The target is a bacterial protein with a dinitrogenase iron-molybdenum cofactor biosynthesis domain. The site is built mostly from loops, with contributions from a helix and a strand, and it mixes charged side chains with hydrophobic ones.

Target sequence: MTLHKIAIPILGEEIVPRFDLTTEVIILTTVNDSDIQDKKIIVLPRSSSDELCHTLLAQDINTLICGAIEDEYYEFLKWKKIKVFDGVSGAWASAFKRWQTQTLNPGDILFTRMVEGNFI

The starting design is a 66-residue minibinder: DEEFLNKKIKEIFDGRKFRITLRVILESLVHLPDFFIEKVGIDPEEIEELIKEAIKVLEKLEKEKQ

Structure prediction before any mutation:
């Protein structure tokens, strides 16, 4: 049995577009990279890359799925052995499902609606 | 119009180096304009023009895939 903790910075149902502007993080604890054992949301007292990185380390996160992240913080998290899927956009649940099926790639665009003239 | 977009993208990221592709930025602008107004601080008067330019570029990228 292998426990794996995935963190996703969120804004409602969406992945927050900028890592450094994150105020909520959903943390999913999975067994054997598939079944959810636990799900919790952490609210950050302020949005900053430093604050979020500290939280990720304190929570023993194995994988981060996030939007735009600065190179400095990306390299720091990689150095800390966190697998990073960065530049991902759209519904966080869609990104998690792709992670479960090993089809998630950095840069994936997972908005559930097509680009049409009614978006504003 | 490409120069307008590049200028605004630089402002959206505070001139900092983020790991992100142009397509992801444009799709996020189109789908999540309130985030850019409320959290990034883009001028609400400018957001409509920015979205129009983003759509133009996204349409161009789709044609190049054909």
């Amino acid at each position: 049995m292998t426990l794996h903790k995935i963190a996703i910075p969120i804004l409602g149902e969406e992945i927050v577009p900028r890592f450094d502007l994150t105020t909520e993080v959903i943390i999913l604890t999975t067994v054997n990279d598939s079944d959810i054992q636990d799900k919790k949301i952490i609210v950050l007292p302020r949005s900053s890359s430093d604050e979020l990185c500290h939280t990720l380390l304190a929570q023993d996160i194995n994988t981060l799925i996030c939007g735009a992240i600065e190179d400095e913080y990306y390299e720091f998290l990689k150095w800390k052995k966190i697998k990073v899927f960065d530049g991902v956009s759209g519904a966080w649940a869609s990104a998690f499902k792709r992670w479960q099926t090993q089809t998630l790639n950095p840069g994936d665009i997972l908005f559930t609606r097509m680009v049409e003239g009614n978006f504003i | 119009d490409e120069e307008f977009l590049n200028k605004k993208i630089k402002e959206i990221f505070d001139g900092r180096k983020f790991r992100i592709t142009l397509r992801v930025i444009l799709e996020s602008l189109v789908h999540l304009p309130d985030f850019f107004i409320e959290k990034v601080g883009i001028d609400p008067e400018e957001i409509e023009e920015l979205i129009k330019e983003a759509i133009k570029v996204l349409e161009k990228l789709e044609k190049e895939k054909q």

The structures and outcomes here are all computed predictions, plausible but untested by experiment. Each mutant is made from, and compared with, the best design so far, called the reference.

## Arg23 and Glu27

What happens when the binder's second helix takes Arg23 to Glu and Glu27 to Phe?

Result: Predicted binding is stronger, and this mutant becomes the reference. Position 23 still meets target Ile109, while position 27 still meets Ile109 and Phe111. An aromatic ring probably suits these hydrophobic partners better than a carboxylate, though the paired mutations share the credit.

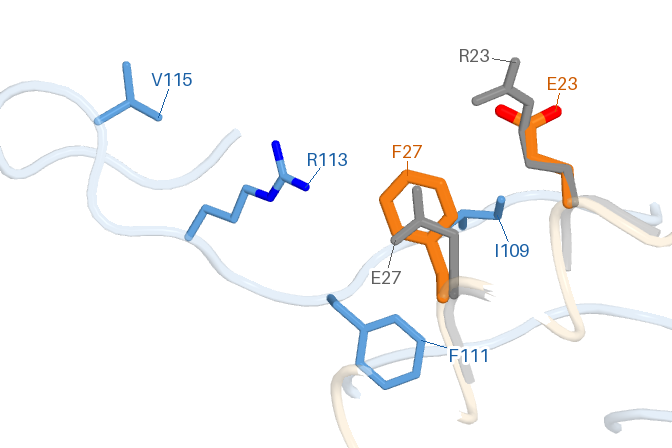
Glu27 to Phe and Arg23 to Glu near target Ile109 and Phe111, with old side chains gray, new ones orange and target residues blue. Throughout, dashed lines are the polar contacts of just the one model drawn; the text follows the consensus of the predictions, so the two can differ.

## Phe13, Arg19 and Phe27

How does the binder respond to Phe13 to Leu, Arg19 to Glu and Phe27 to His?

Result: It ranks far worse. Arg19, in a binder loop, makes a salt bridge with target Asp86 and a backbone hydrogen bond with Ile69. Glu19 loses both and puts negative charge beside target Asp71. In the first helix, Leu13 only grazes target Arg18, while His27 keeps the old ring's partners. Charge reversal is a likely culprit, but is not isolated.

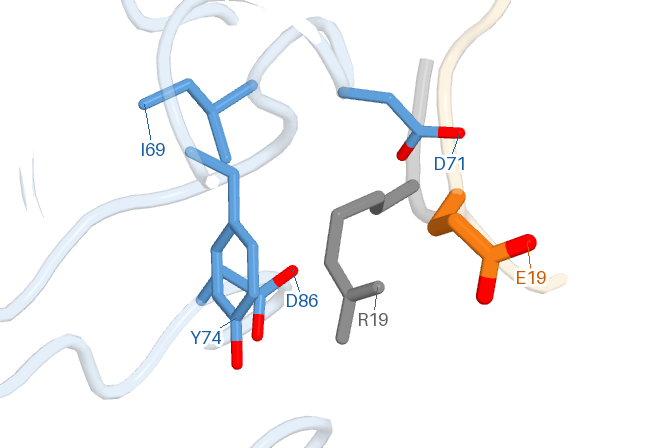
Arg19 to Glu beside target Ile69, Asp71, Tyr74 and Asp86.

## Ile12

What does Ile12 to Asp do in the binder's first helix?

Result: Predicted affinity is lower. A salt bridge replaces the backbone hydrogen bond to target Arg18, but binder Asp14 loses its own bridge to that arginine. The neighboring acids may be competing for it.

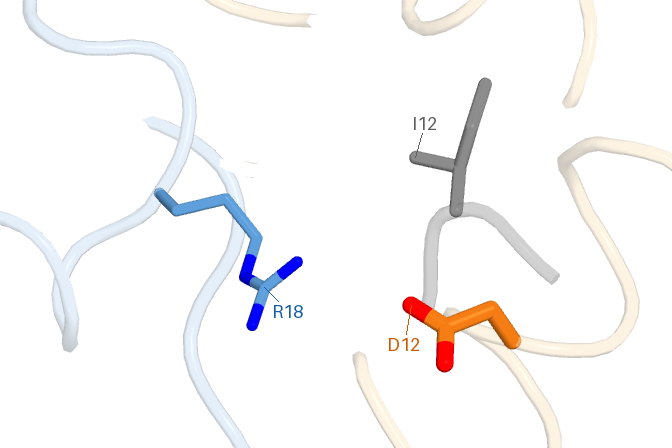
Ile12 to Asp near target Arg18, with the old binder overlaid on the new pose.

## Val24

What comes of Val24 to Gly in the binder's second helix?

Result: The predicted effect is positive, so Gly24 joins the reference. Valine rests against target Gly107 and Ile109, whereas glycine only brushes Ser89 and Ile109. Binder Lys17 also loses a backbone hydrogen bond to target Asp71. These contacts do not explain the gain, though less bulk may let the helix settle.

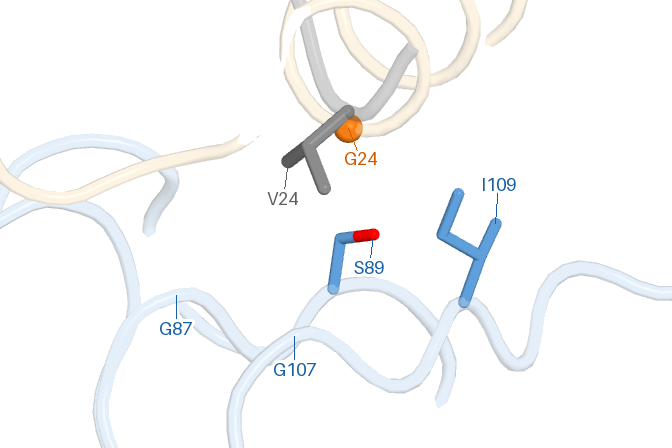
Val24 to Gly near target Ser89, Gly107 and Ile109.

## Phe18, Glu23 and Phe35

How does the binder fare with Phe18 to Tyr, Glu23 to Ile and Phe35 to Trp?

Result: Predicted binding is much weaker. In the reference, the loop's Phe18 nestles among target Arg18, Asp20, Ala68, Ile69 and Glu70, while Phe35 in the third helix covers target Leu11, Val16, Pro17 and Leu21. Larger rings may not fit, but the mutant cannot be placed reliably, leaving its contacts and the cause unknown.

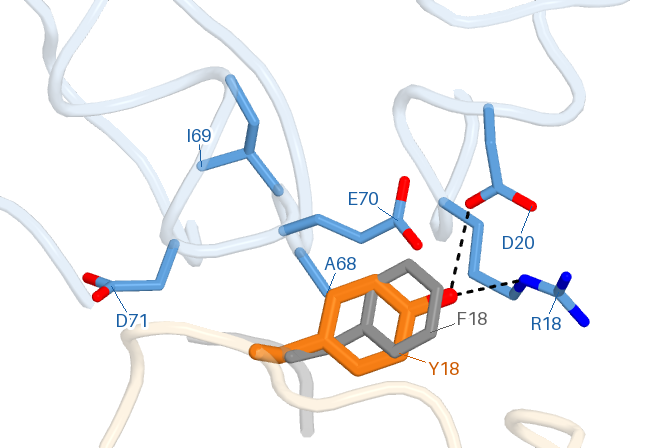
Phe18 to Tyr with target Arg18, Asp20, Ala68, Ile69 and Glu70.

## Glu23

What if the binder regains its original residue through Glu23 to Arg?

Result: It ranks about the same, and the reference stays. Arginine makes fuller contact with target Ile109, but binder Ile20 leaves target Ala68. Either charge seems acceptable here, which suggests that Phe27 drives the earlier gain.

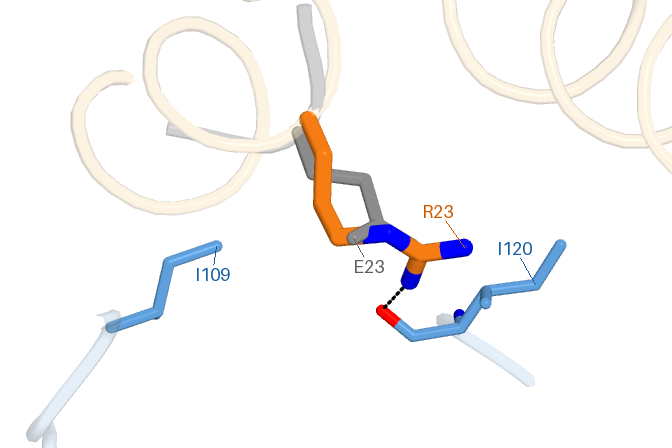
Glu23 to Arg with target Ile109 and Ile120.

## Glu23 and Ser28

What about pairing Glu23 to Arg with Ser28 to Leu in the same binder helix?

Result: Predicted affinity is essentially unchanged. Arg23 again meets target Ile109, and Leu28 reaches beyond serine's partner, target Pro17, to Ser89 and Phe111. The extra contact brings no clear benefit.

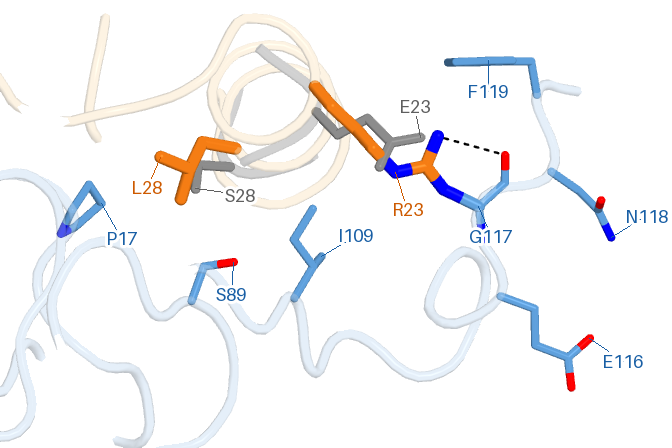
Ser28 to Leu and Glu23 to Arg near target Pro17, Ser89 and Ile109.

## Phe27, Ser28 and His31

How do Phe27 to Trp, Ser28 to Phe and His31 to Tyr affect the binder?

Result: The predicted effect is neutral. Along the second helix, Trp27 and Tyr31 keep their predecessors' partners, and Phe28 spreads across target Val16, Pro17, Gly67, Ser89 and Phe111. Binder Leu32 loses touch with Phe111, so gains and losses may cancel.

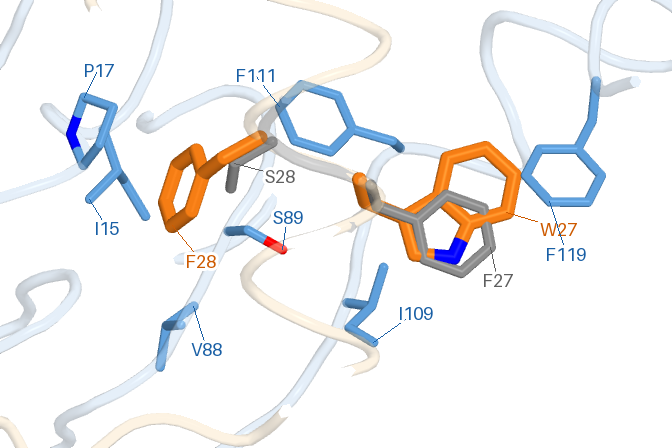
Phe27 to Trp and Ser28 to Phe near target Pro17, Ser89, Ile109 and Phe111.

## Ser28

What does the binder's Ser28 to Leu mutation do alone?

Result: Predicted binding holds steady, and the mutation is not kept. Leucine again adds target Ser89 and Phe111, while binder Phe35 slips away from target Val16, perhaps offsetting them.

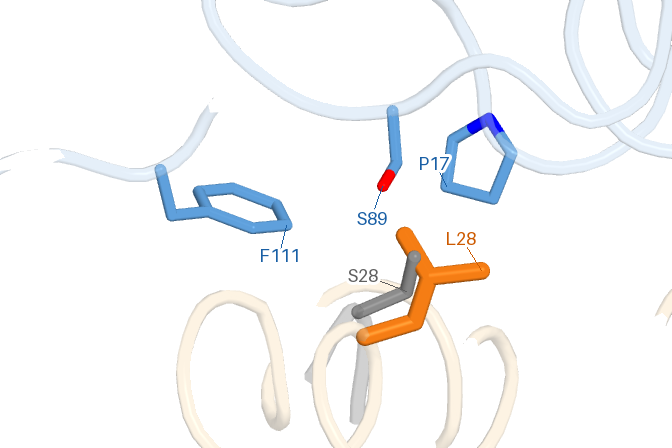
Ser28 to Leu beside target Pro17, Ser89 and Phe111.

## Phe13

What is the effect of Phe13 to Ala in the binder's first helix?

Result: Predicted affinity is much lower. The ring lies against target Arg18 and Ala68, whereas alanine makes no lasting contact. Binder Asp14 also loses its salt bridge to Arg18, so the ring may help hold that arginine in position.

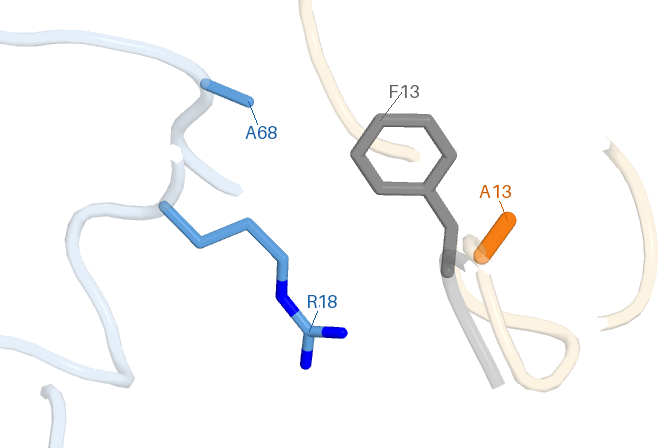
Phe13 to Ala near target Arg18 and Ala68.

## His31 and Leu32

Where the binder's second helix turns into a loop, what do His31 to Asn and Leu32 to Gln do?

Result: The mutant ranks level with the reference. Asn31 still touches target Phe111. Gln32 keeps leucine's contacts with target Glu14, Pro17 and Phe111, adding hydrogen bonds to Glu14 and the Ile15 backbone. These may only repay the cost of taking polar groups out of water.

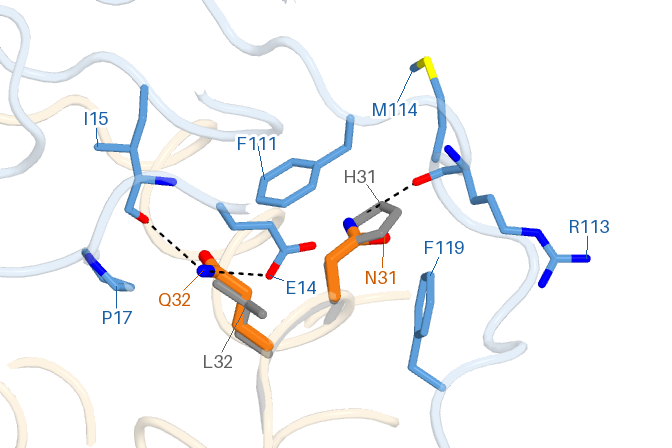
Leu32 to Gln and His31 to Asn near target Glu14, Ile15, Pro17 and Phe111.

## Phe18 and Phe27

What follows from Phe18 to Met and Phe27 to Val in the binder?

Result: The predicted effect is negative. Met18 loses target Asp20, Val27 trades target Val115 for Met114, and binder Asp14 no longer bridges to target Arg18. Flat rings may fill these spaces better, but either mutation could be responsible.

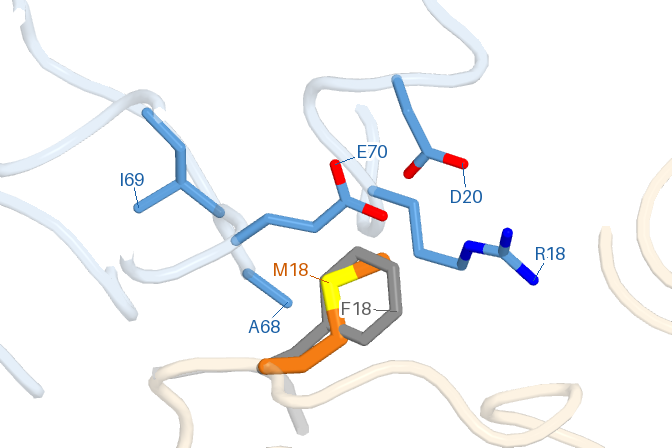
Phe18 to Met among target Arg18, Asp20, Ala68, Ile69 and Glu70.

## Ser28, His31 and Leu32

What happens when the binder combines Ser28 to Leu, His31 to Asn and Leu32 to Gln?

Result: There is no appreciable change in predicted affinity. Leu28 again spans target Pro17, Ser89 and Phe111. The polar pair retains the old contacts, this time without Gln32's hydrogen bonds.

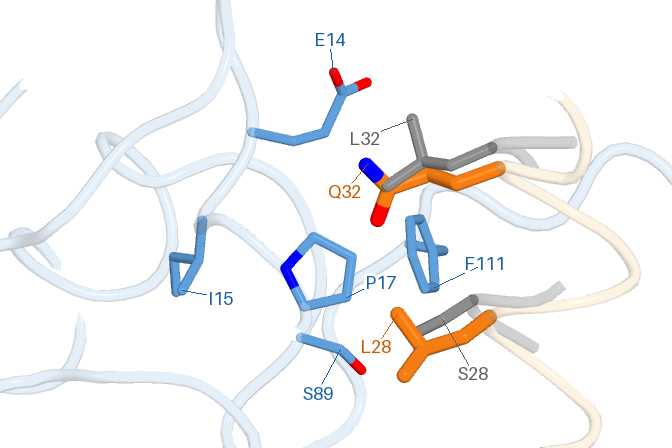
Leu32 to Gln and Ser28 to Leu near target Glu14, Pro17, Ser89 and Phe111.

## Arg19 and Phe27

How does a binder with Arg19 to Asn and Phe27 to Ser compare?

Result: It ranks much worse. Short, neutral Asn19 loses the salt bridges to target Asp71 and Asp86, the contact with Tyr74 and the backbone bond to Ile69. Ser27 keeps target Phe111 but gives up Ile109 and Val115. Both mutations plausibly contribute.

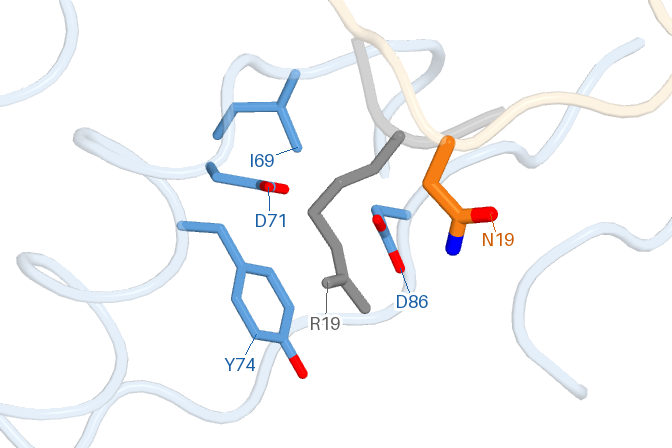
Arg19 to Asn beside target Ile69, Asp71, Tyr74 and Asp86.

## Asp14, Ser28 and Leu32

What if Asp14 to Ser, in the loop after the binder's first helix, accompanies Ser28 to Leu and Leu32 to Gln?

Result: Predicted binding is stronger, and all three enter the reference. Ser14 holds target Arg18 by a hydrogen bond instead of a salt bridge, and binder Phe35 also reaches that arginine. Leu28 adds target Ser89 and Phe111, while Gln32 keeps leucine's partners. Serine may help by removing a charge that sits near target Asp20 in several other mutants, but it is not tested alone.

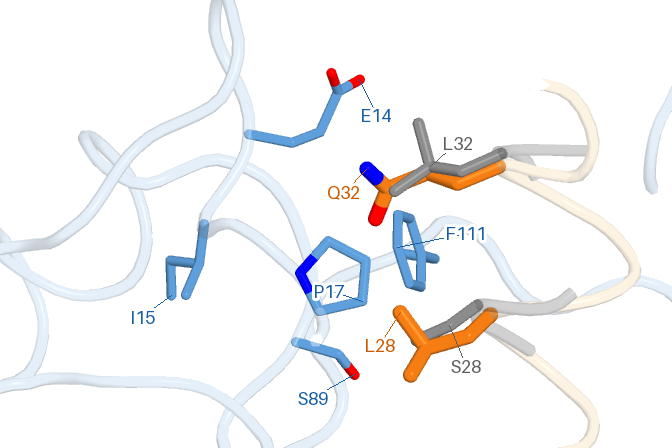
Leu32 to Gln and Ser28 to Leu with target Glu14, Ile15, Pro17, Ser89 and Phe111.

## Gln32 and Glu59

What do Gln32 to Tyr and, in the binder's fourth helix, Glu59 to Lys bring?

Result: The predicted effect is strongly negative. Tyr32 hydrogen-bonds to target Glu14 but leaves Phe111. Binder Ser14 loses its bond to target Arg18, and binder Arg19 its bridge to target Asp71. The bulky ring may shift the binder. Position 59 makes no stable contact before or after, yet its charge reversal could also matter.

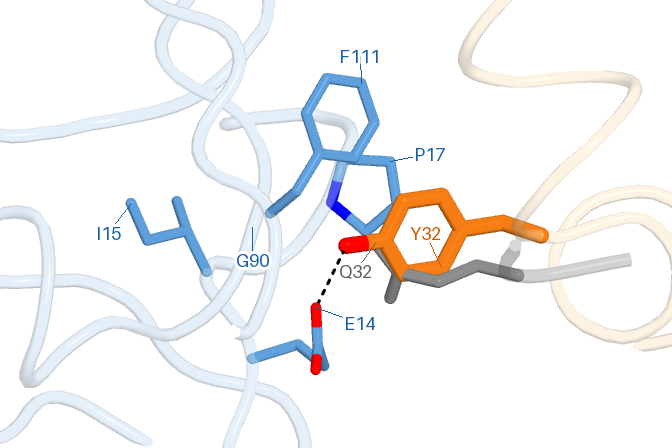
Gln32 to Tyr near target Glu14, Pro17 and Phe111.

## What the predictions favor

The best design ranks far better than the start and has a confidently predicted interface. It carries Asp14 to Ser, Arg23 to Glu, Val24 to Gly, Glu27 to Phe, Ser28 to Leu and Leu32 to Gln.

Final sequence: DEEFLNKKIKEIFSGRKFRITLEGILFLLVHQPDFFIEKVGIDPEEIEELIKEAIKVLEKLEKEKQ

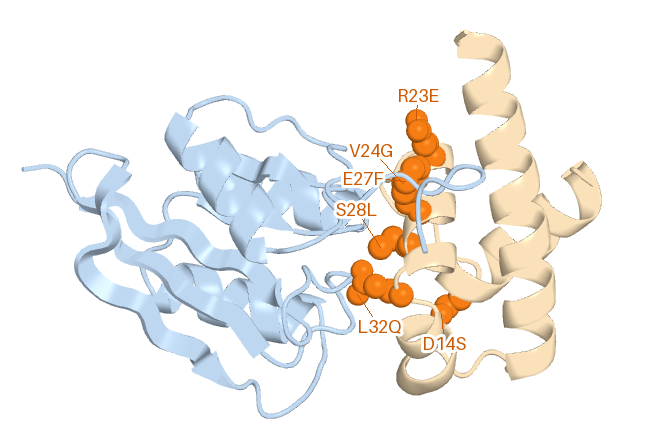
The final complex, with the target pale blue, the binder pale orange and side chains that differ from the start as orange spheres.

The predictions favor a binder that surrounds target Arg18 with Phe13, Phe18 and a hydrogen-bonding partner at position 14, and offers Arg19 to target Asp71 and Asp86. Phe13 has the cleanest evidence, since the others are changed only in combinations. An aromatic ring at binder position 27 suits target Ile109 and Phe111, glycine is preferred to valine at 24, and binder Phe35 covers the hydrophobic patch around target Pro17.

Binder positions 23, 28 and 31 tolerate variety, and 32 accepts leucine or glutamine. The predictions argue against shrinking Phe13 or placing aspartate at 12. With less certainty about individual causes, they also disfavor removing the positive charge at 19, replacing Phe18, and putting bulkier rings at 32 or 35.